User: The target is a STAS/SEC14 domain-containing protein from Mycobacteroides abscessus.

Target sequence: MIDGIAIDCGWLIELEDADYDELLAAFELVKRMLEADVRLLIDHEGHIIGEYSKYMTDMKHGKALLKKLLASCTSYVSGTPSGTCKAGLDADAFDPSDRPYIAVAQNGNGIYITHEEKHLTQARCAKVAKHCNVTIASTADIPALLTK

Starting antibody, each chain numbered sequentially: VH: QVQLQQSDAELVKPGASVKISCKASGYTFTNLSIHWVKQKPEQGLEWIGYILSFLDETKYNEKFKGKATLTADKSSSTAYMQLNSLTSEDSAVYFCKMGGGDYWGQGTTLTVSS VL: DIVMTQSQKFMSTSLGNRVSVTCKASQNVGNSLAWFQQKPGQSPKTLIYSITTRASGVPDRFTGSGSGTDFTLTINNVQSEDLAEYFCQQSLNLTSTFGGGTKLEIK

Computed backbone of the complex, before any changes:
């Protein structure tokens, strides 16, 4: 059972082109997260909010969803990975701007949700799971994680 | 790396208004949630509210609704708190802080005196 | 709203001792619990966040523990520079609520 999820900007940006049903499903996700006591994880150091600000300022739909998540379903955790996790991310040349999502998932008993295909390869998922004990998944997997 | 620099101390008369600033600088300014906190001498910390400017969102402690107004200027990386209808009960040190808690401004002392 | 309660307003101890500062939340705050130190005339300084995580530069003699609604800051081997007031804080959903504070005196 997870306590939270870390979500990067990719999915939120995709919502700008989403149809009504996709938008409805996204907002229903926030409702289900709150009901399951599963929180959006952001780092105490501010890197994740910084990424959101960089990409979301001019968005409409993704911004609205993010606003709901931050106001209703958010916890701060450490954005510093364990030494073992950091070493594994270094060895895999894991993207520096995305490492805070791994760190908050590690430190918040959560998972990293992304639509970045480079992070969803079997090899990368296995390495991150091994070194950081963090699952990388897509938004398609979230409903199963919220079911008790 | 984030530094929060607040405006200078203020001495004002009852009934006036004051606007306190909090300029963020350092590693990367990211439109962080900026929280405002009140501390009277020998008393605890009292949360006033936050502003998260990239979302156009403010939230207030109910006690401070009508008393405080939070705004921000993204171009100058500066958050503002305006306090209205000042009384002696508003005399305090006011801090801004980053939402995550690691960075605090130096405090702005407000003295309301007739 | 969430109320944070520190039942001890003052504590007195001697150098080298262990002290524990307690904090109770009126409801479950998850991992969104922090501890701050404030010395006279200074801004508060973060000691612990996420219940147990020490902020950068904080000595390991400061430890945080607890869960749900009951939290403890423990200071081992108290030093003279630990003379300060200690506050807990919850930060669920970007809100912020502080405990009333506990002043530590050193005899």
């Amino acid at each position: 059972m997870i306590d939270g999820i870390a979500i990067d900007c990719g999915w939120l940006i995709e919502l700008e082109d989403a149809d009504y049903d996709e938008l409805l499903a996204a907002f229903e996700l926030v409702k289900r997260m709150l009901e399951a006591d599963v929180r959006l994880l952001i780092d105490h150091e501010g890197h994740i909010i910084g990424e959101y600000s960089k990409y979301m300022t001019d968005m409409k739909h993704g911004k609205a969803l993010l606003k709901k998540l931050l106001a209703s379903c958010t916890s701060y955790v450490s954005g510093t990975p364990s030494g073992t996790c950091k070493a594994g991310l270094d060895a895999d040349a894991f993207d520096p701007s995305d490492r805070p999502y791994i760190a908050v998932a590690q430190n918040g008993n959560g998972i990293y949700i992304t639509h970045e295909e480079k992070h969803l390869t079997q090899a990368r998922c296995a390495k991150v799971a091994k070194h950081c004990n963090v699952t990388i998944a897509s938004t398609a997997d979230i409903p199963a994680l919220l079911t008790k | 790396q984030v530094q929060l620099q607040q405006s200078d101390a203020e001495l004002v008369k009852p009934g006036a208004s004051v606007k306190i600033s909090c300029k963020a600088s350092g590693y990367t300014f990211t439109n962080l949630s900026i929280h405002w906190v009140k501390q009277k001498p020998e008393q605890g910390l009292e949360w006033i509210g936050y502003i998260l400017s990239f979302l156009d969102e403010t939230k207030y402690n109910e006690k401070f609704k009508g008393k405080a107004t939070l705004t921000a200027d993204k171009s100058s990386s500066t958050a503002y708190m305006q306090l209205n209808s000042l009384t002696s009960e508003d005399s305090a040190v006011y801090f801004c802080k980053m939402g995550g808690g690691d960075y605090w401004g130096q405090g702005t002392t407000l003295t309301v005196s007739s | 709203d969430i109320v944070m309660t520190q039942s001890q307003k003052f504590m007195s101890t001697s150098l080298g001792n262990r002290v524990s500062v307690t904090c109770k939340a009126s409801q479950n705050v998850g991992n969104s619990l922090a501890w701050f130190q404030q010395k006279p005339g200074q801004s508060p300084k973060t000691l612990i966040y996420s219940i147990t995580t020490r902020a950068s530069g904080v000595p390991d003699r400061f430890t945080g523990s607890g869960s749900g609604t009951d939290f403890t800051l423990t200071i081992n081997n108290v030093q003279s520079e630990d003379l300060a007031e200690y506050f807990c804080q919850q930060s669920l959903n970007l809100t912020s609520t502080f405990g009333g504070g506990t002043k530590l005196e050193i005899k």

Model: All structures and binding outcomes here are computational predictions, and none has been measured.

User: Heavy-chain Ser33 in CDR-H1 hydrogen-bonds to target Tyr76. Does changing serine 33 to asparagine give a stronger or weaker binder?

Model: Neither, by prediction, so the start remains the working design. Asparagine makes the same bond, suggesting either small polar residue serves.

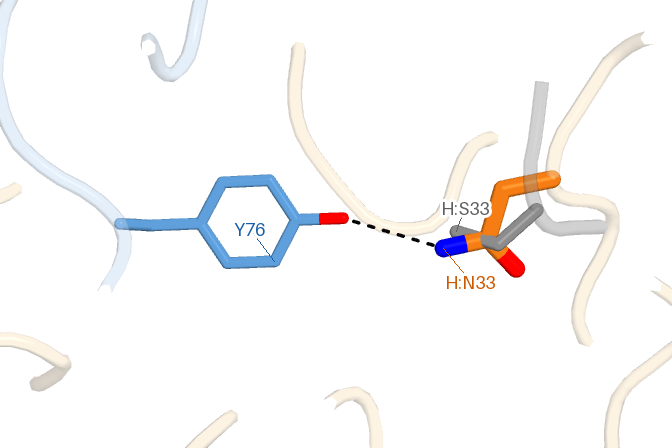
Heavy-chain serine 33 to asparagine beside Tyr76, with the old side chain gray, the new orange and target residues blue. Only one of the repeated predictions is pictured each time, with dashes for its possible hydrogen bonds; the description keeps to bonds found in a majority of the models.

User: Is heavy-chain phenylalanine 29 to serine, with phenylalanine 54 to tryptophan, a gain or a loss? Phe29 has no steady contact, while Phe54 in CDR-H2 meets target Tyr52, Ser53, Lys63 and Leu66.

Model: A large predicted loss. The complex cannot be modelled reliably, leaving the cause open.

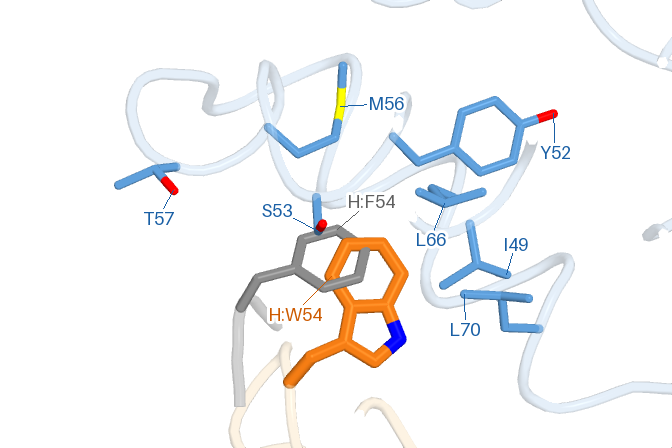
Heavy-chain phenylalanine 54 to tryptophan near target Tyr52, Ser53 and Leu66.

User: Heavy-chain Gly100 bonds through its backbone to target His44, and light-chain Asn93 to target Arg39, Cys73 and Thr74. Does glycine 100 to serine, with asparagine 93 to glutamine, improve binding?

Model: No, predicted binding is far worse. No dependable pose emerges, but the longer glutamine may not fit asparagine's hydrogen-bond network.

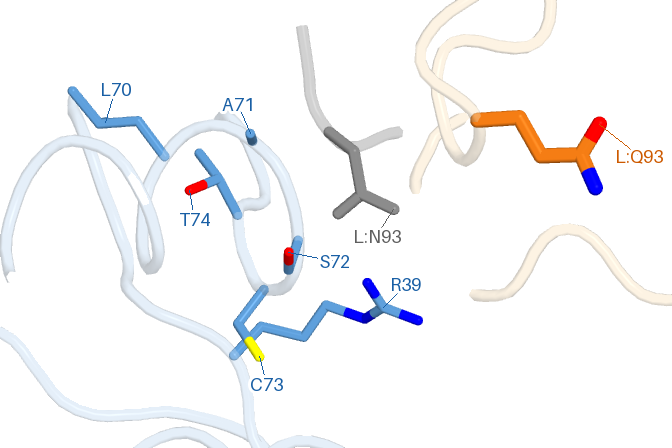
Light-chain asparagine 93 to glutamine, overlaid on the earlier pose near target Arg39 and Thr74.

User: Light-chain Asn31 grazes target Tyr76, and Ser50 rests against target Val77. Would skipping asparagine 31 to aspartate, with serine 50 to arginine, mean missing a better binder?

Model: No, predicted binding falls sharply. Both add charge and arginine adds bulk, but the pose is too uncertain to blame either.

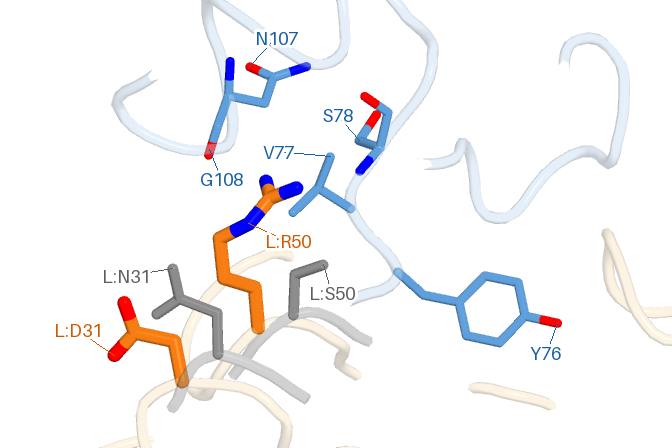
Light-chain asparagine 31 to aspartate and serine 50 to arginine, overlaid on the earlier pose near target Tyr76 and Val77.

User: Heavy-chain Glu57 in CDR-H2 brushes target Lys67 and Ala71. Keep or cut glutamate 57 to leucine?

Model: Keep; predicted binding improves, making this the working design. Leucine lies against target Lys67, probably favoring its hydrocarbon stem, and heavy-chain Leu55 gains contact with target Leu66.

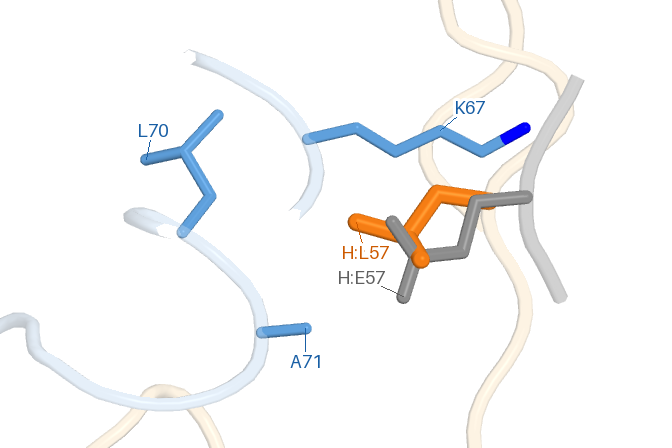
Heavy-chain glutamate 57 to leucine beside target Lys67 and Ala71.

User: Which way does binding move with heavy-chain glycine 99 to methionine and light-chain asparagine 93 to glutamine? Gly99 skims target Tyr76, and Asn93 bonds to target Arg39 and the Ser72–Thr74 backbone.

Model: Steeply downward, in the prediction. Methionine reaches Tyr76, but glutamine loses asparagine's bonds. Both designs with Gln93 fare badly, implicating it without isolating it.

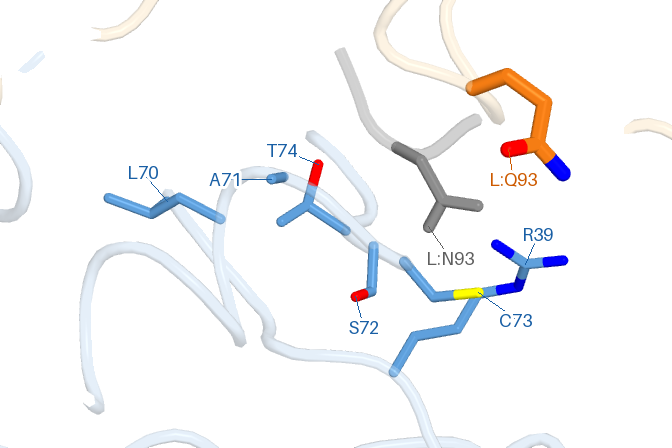
Light-chain asparagine 93 to glutamine beside target Arg39, Ser72 and Thr74.

User: Heavy-chain Met98 lightly touches target His44 and Glu45, and light-chain Leu92 leans on target Arg39. Is methionine 98 to tyrosine, with leucine 92 to glutamine, stronger or weaker?

Model: About on par in the model, so neither is retained. Tyrosine bonds to the His44 backbone while glutamine loosens the Arg39 contact, changes that may cancel.

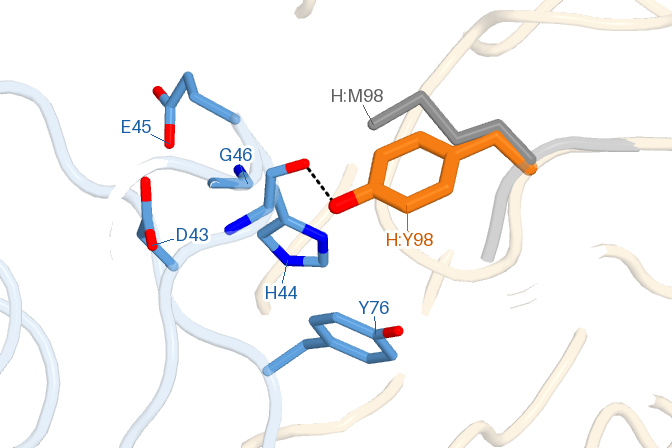
Heavy-chain methionine 98 to tyrosine near target His44 and Glu45.

User: Heavy-chain Leu57 contacts target Lys67, and light-chain Leu94 contacts target Leu70, Thr74 and Tyr76. Is leucine 57 to aspartate, with leucine 94 to glutamine, a gain or a loss?

Model: A predicted loss. Aspartate still meets Lys67, without a salt bridge, while glutamine only grazes Leu70 and Tyr76. Reduced hydrophobic contact at either site could explain it.

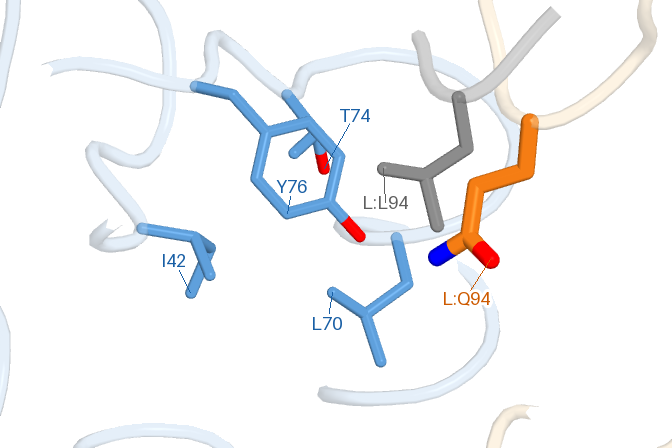
Light-chain leucine 94 to glutamine near target Leu70 and Tyr76.

User: Does light-chain leucine 92 to tyrosine, where leucine sits against target Arg39, improve binding?

Model: No, predicted binding worsens. Tyrosine keeps that contact and bonds to target Asp37, but light-chain Asn93 loses its bond to target Cys73. The ring may displace its neighbor.

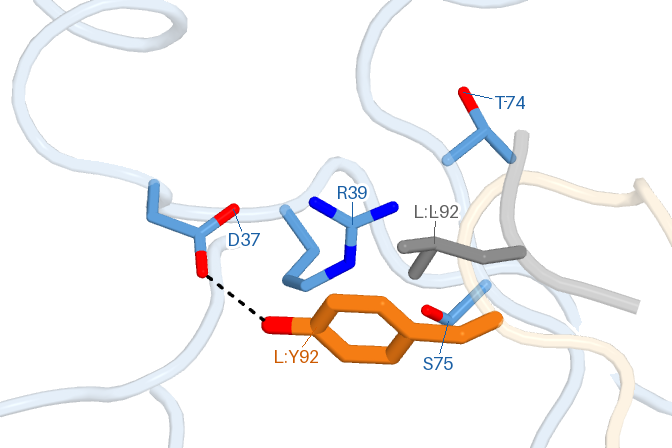
Light-chain leucine 92 to tyrosine beside target Asp37 and Arg39.

User: In heavy-chain CDR-H3, Gly99 skims target Tyr76 and Gly100 bonds to target His44. Would skipping glycine 99 to isoleucine, with glycine 100 to serine, mean missing a better binder?

Model: Yes, the pair is predicted to bind better and joins the working design. Ser100 and the Ile99 backbone both hydrogen-bond to Tyr76, and replacing glycines may stiffen the loop. Serine 100's earlier poor showing thus probably reflected the accompanying Gln93.

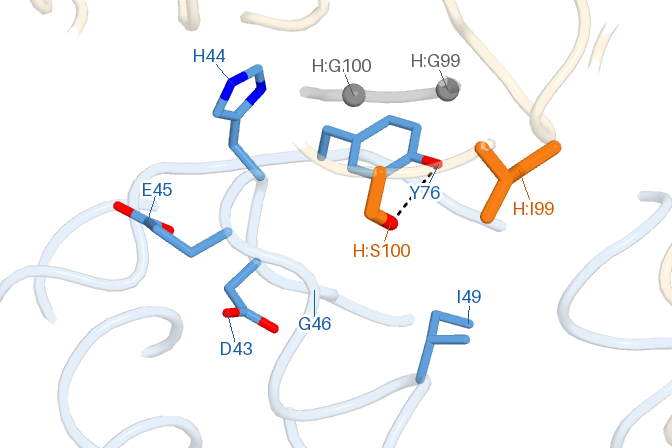
Heavy-chain glycine 99 to isoleucine and glycine 100 to serine near target His44 and Tyr76.

User: Light-chain Thr53 brushes target Ser78, and Leu94 contacts target Leu70 and Tyr76. Keep or cut threonine 53 to glycine with leucine 94 to histidine?

Model: Cut; predicted binding is much worse. Glycine makes no steady contact. Histidine keeps leucine's contacts and bonds to Tyr76, but heavy-chain Ile99 and Ser100 lose their bonds there, perhaps through competition.

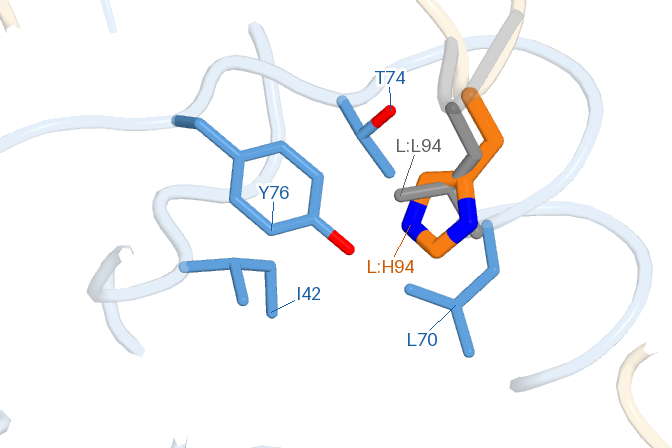
Light-chain leucine 94 to histidine near target Leu70 and Tyr76.

User: Heavy-chain Leu55 touches target Lys63, Leu66 and Lys67, and Asp56 forms a salt bridge with Lys63. Which way does binding move with leucine 55 to aspartate and aspartate 56 to tryptophan?

Model: Downward, as modelled. Asp55 pairs with both lysines but leaves Leu66, and tryptophan finds no steady partner. Exposed salt bridges may not repay the lost hydrophobic contact.

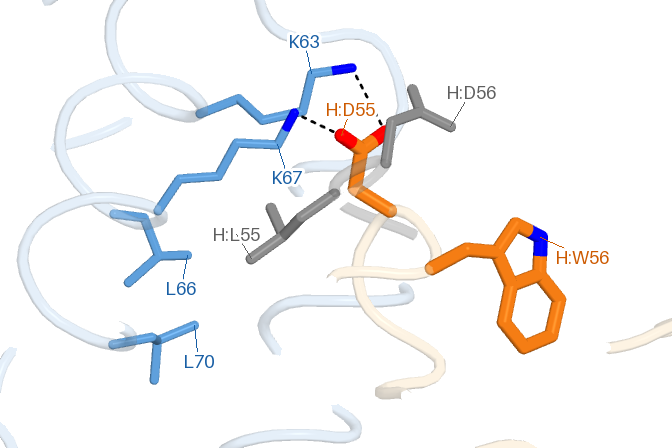
Heavy-chain leucine 55 to aspartate and aspartate 56 to tryptophan near target Lys63, Leu66 and Lys67.

User: In the working design, heavy-chain Phe29 grazes target Gly46 and Ser53, and Phe54 meets target Ile49, Tyr52, Ser53 and Lys63. Is phenylalanine 29 to serine, with phenylalanine 54 to tryptophan, stronger or weaker here?

Model: Predicted stronger, and both carry forward. Serine only skims Ser53, while tryptophan's larger ring spans target Tyr52, Ser53, Met56 and Leu66. This pair fared badly earlier, so heavy-chain Leu57, Ile99 and Ser100 may supply a pose that accommodates it.

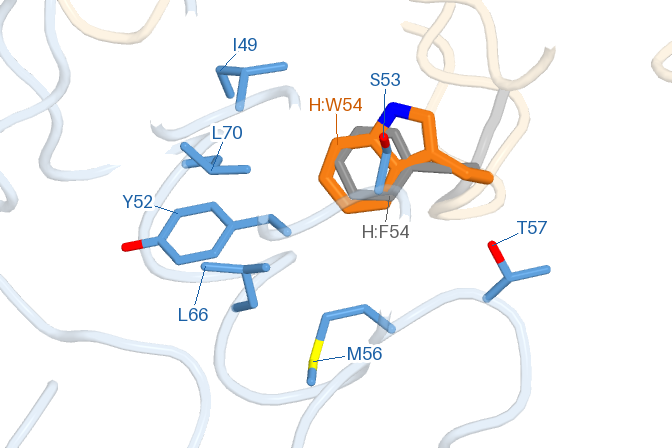
Heavy-chain phenylalanine 54 to tryptophan near target Tyr52, Met56 and Leu66.

User: Heavy-chain Tyr50 brushes target Ala71, and Gly101 bonds backbone to backbone with target His44. Is tyrosine 50 to arginine, with glycine 101 to threonine, a gain or a loss?

Model: A large predicted loss. Arginine still only brushes Ala71, threonine loses the His44 bond, and heavy-chain Asp56 loses its salt bridge. That backbone bond may need glycine's flexibility.

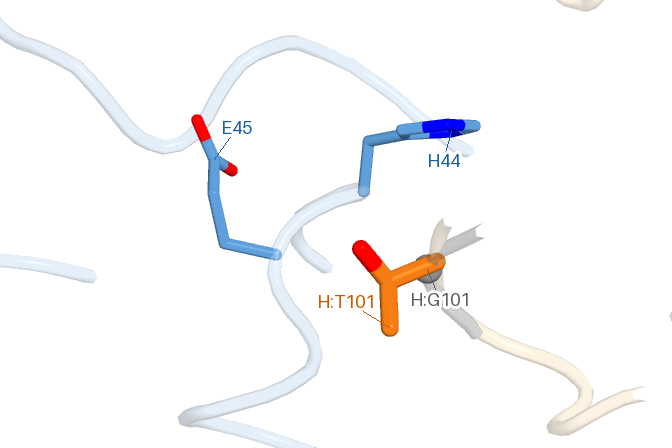
Heavy-chain glycine 101 to threonine beside target His44 and Glu45.

User: Heavy-chain Trp54 covers target Tyr52, Ser53, Met56 and Leu66, and light-chain Ser91 touches target Tyr76. Does tryptophan 54 to histidine, with serine 91 to glutamine, improve binding?

Model: Yes, by prediction, and both are kept. His54 touches Ser53 and bonds through its backbone to target Thr57, while Gln91 lies against Tyr76. The smaller ring may let heavy-chain Leu55 reach Tyr52, though neither replacement is isolated.

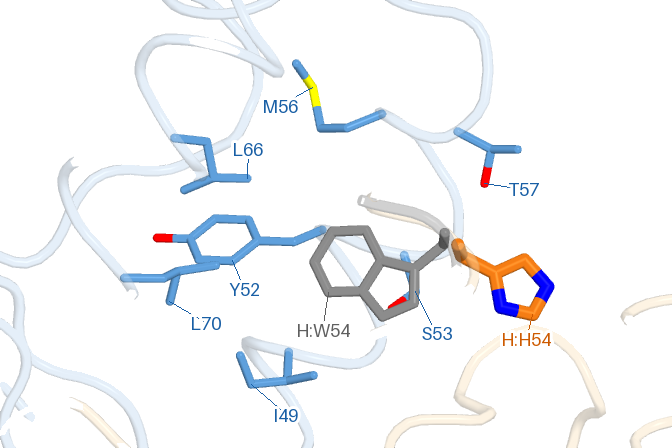
Heavy-chain tryptophan 54 to histidine near target Tyr52, Ser53 and Thr57.

User: Which design is best overall?

Model: That one, predicted to bind far better than the start. It carries heavy-chain Ser29, His54, Leu57, Ile99 and Ser100, and light-chain Gln91.

Its sequence: VH: QVQLQQSDAELVKPGASVKISCKASGYTSTNLSIHWVKQKPEQGLEWIGYILSHLDLTKYNEKFKGKATLTADKSSSTAYMQLNSLTSEDSAVYFCKMISGDYWGQGTTLTVSS VL: DIVMTQSQKFMSTSLGNRVSVTCKASQNVGNSLAWFQQKPGQSPKTLIYSITTRASGVPDRFTGSGSGTDFTLTINNVQSEDLAEYFCQQQLNLTSTFGGGTKLEIK

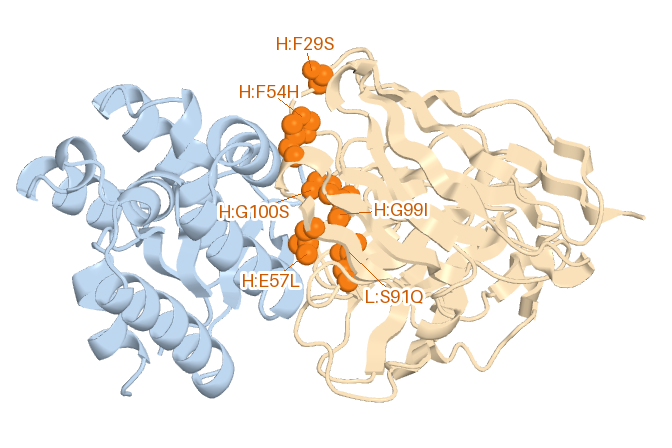
The final complex, with the target pale blue, the binder pale orange and changed side chains as orange spheres.

User: What does this target want from a binder?

Model: Against the target helices bearing Tyr52, Leu66 and Lys67, the predictions favor heavy-chain leucines at 55 and 57, Asp56 to pair with target Lys63, and a ring at 54 whose preferred size depends on context. Around target Tyr76, they favor heavy-chain Ile99 with Ser100, and light-chain Gln91 and Leu94. Light-chain Asn93 supplies a short amide for target Arg39 and the Ser72–Thr74 backbone, while heavy-chain Gly101 meets target His44.

They disfavor tyrosine at light-chain 92. Less certainly, since these replacements came in pairs, they argue against lengthening light-chain Asn93, making light-chain 94 polar, putting aspartate at heavy-chain 55 or 57, or enlarging heavy-chain Gly101.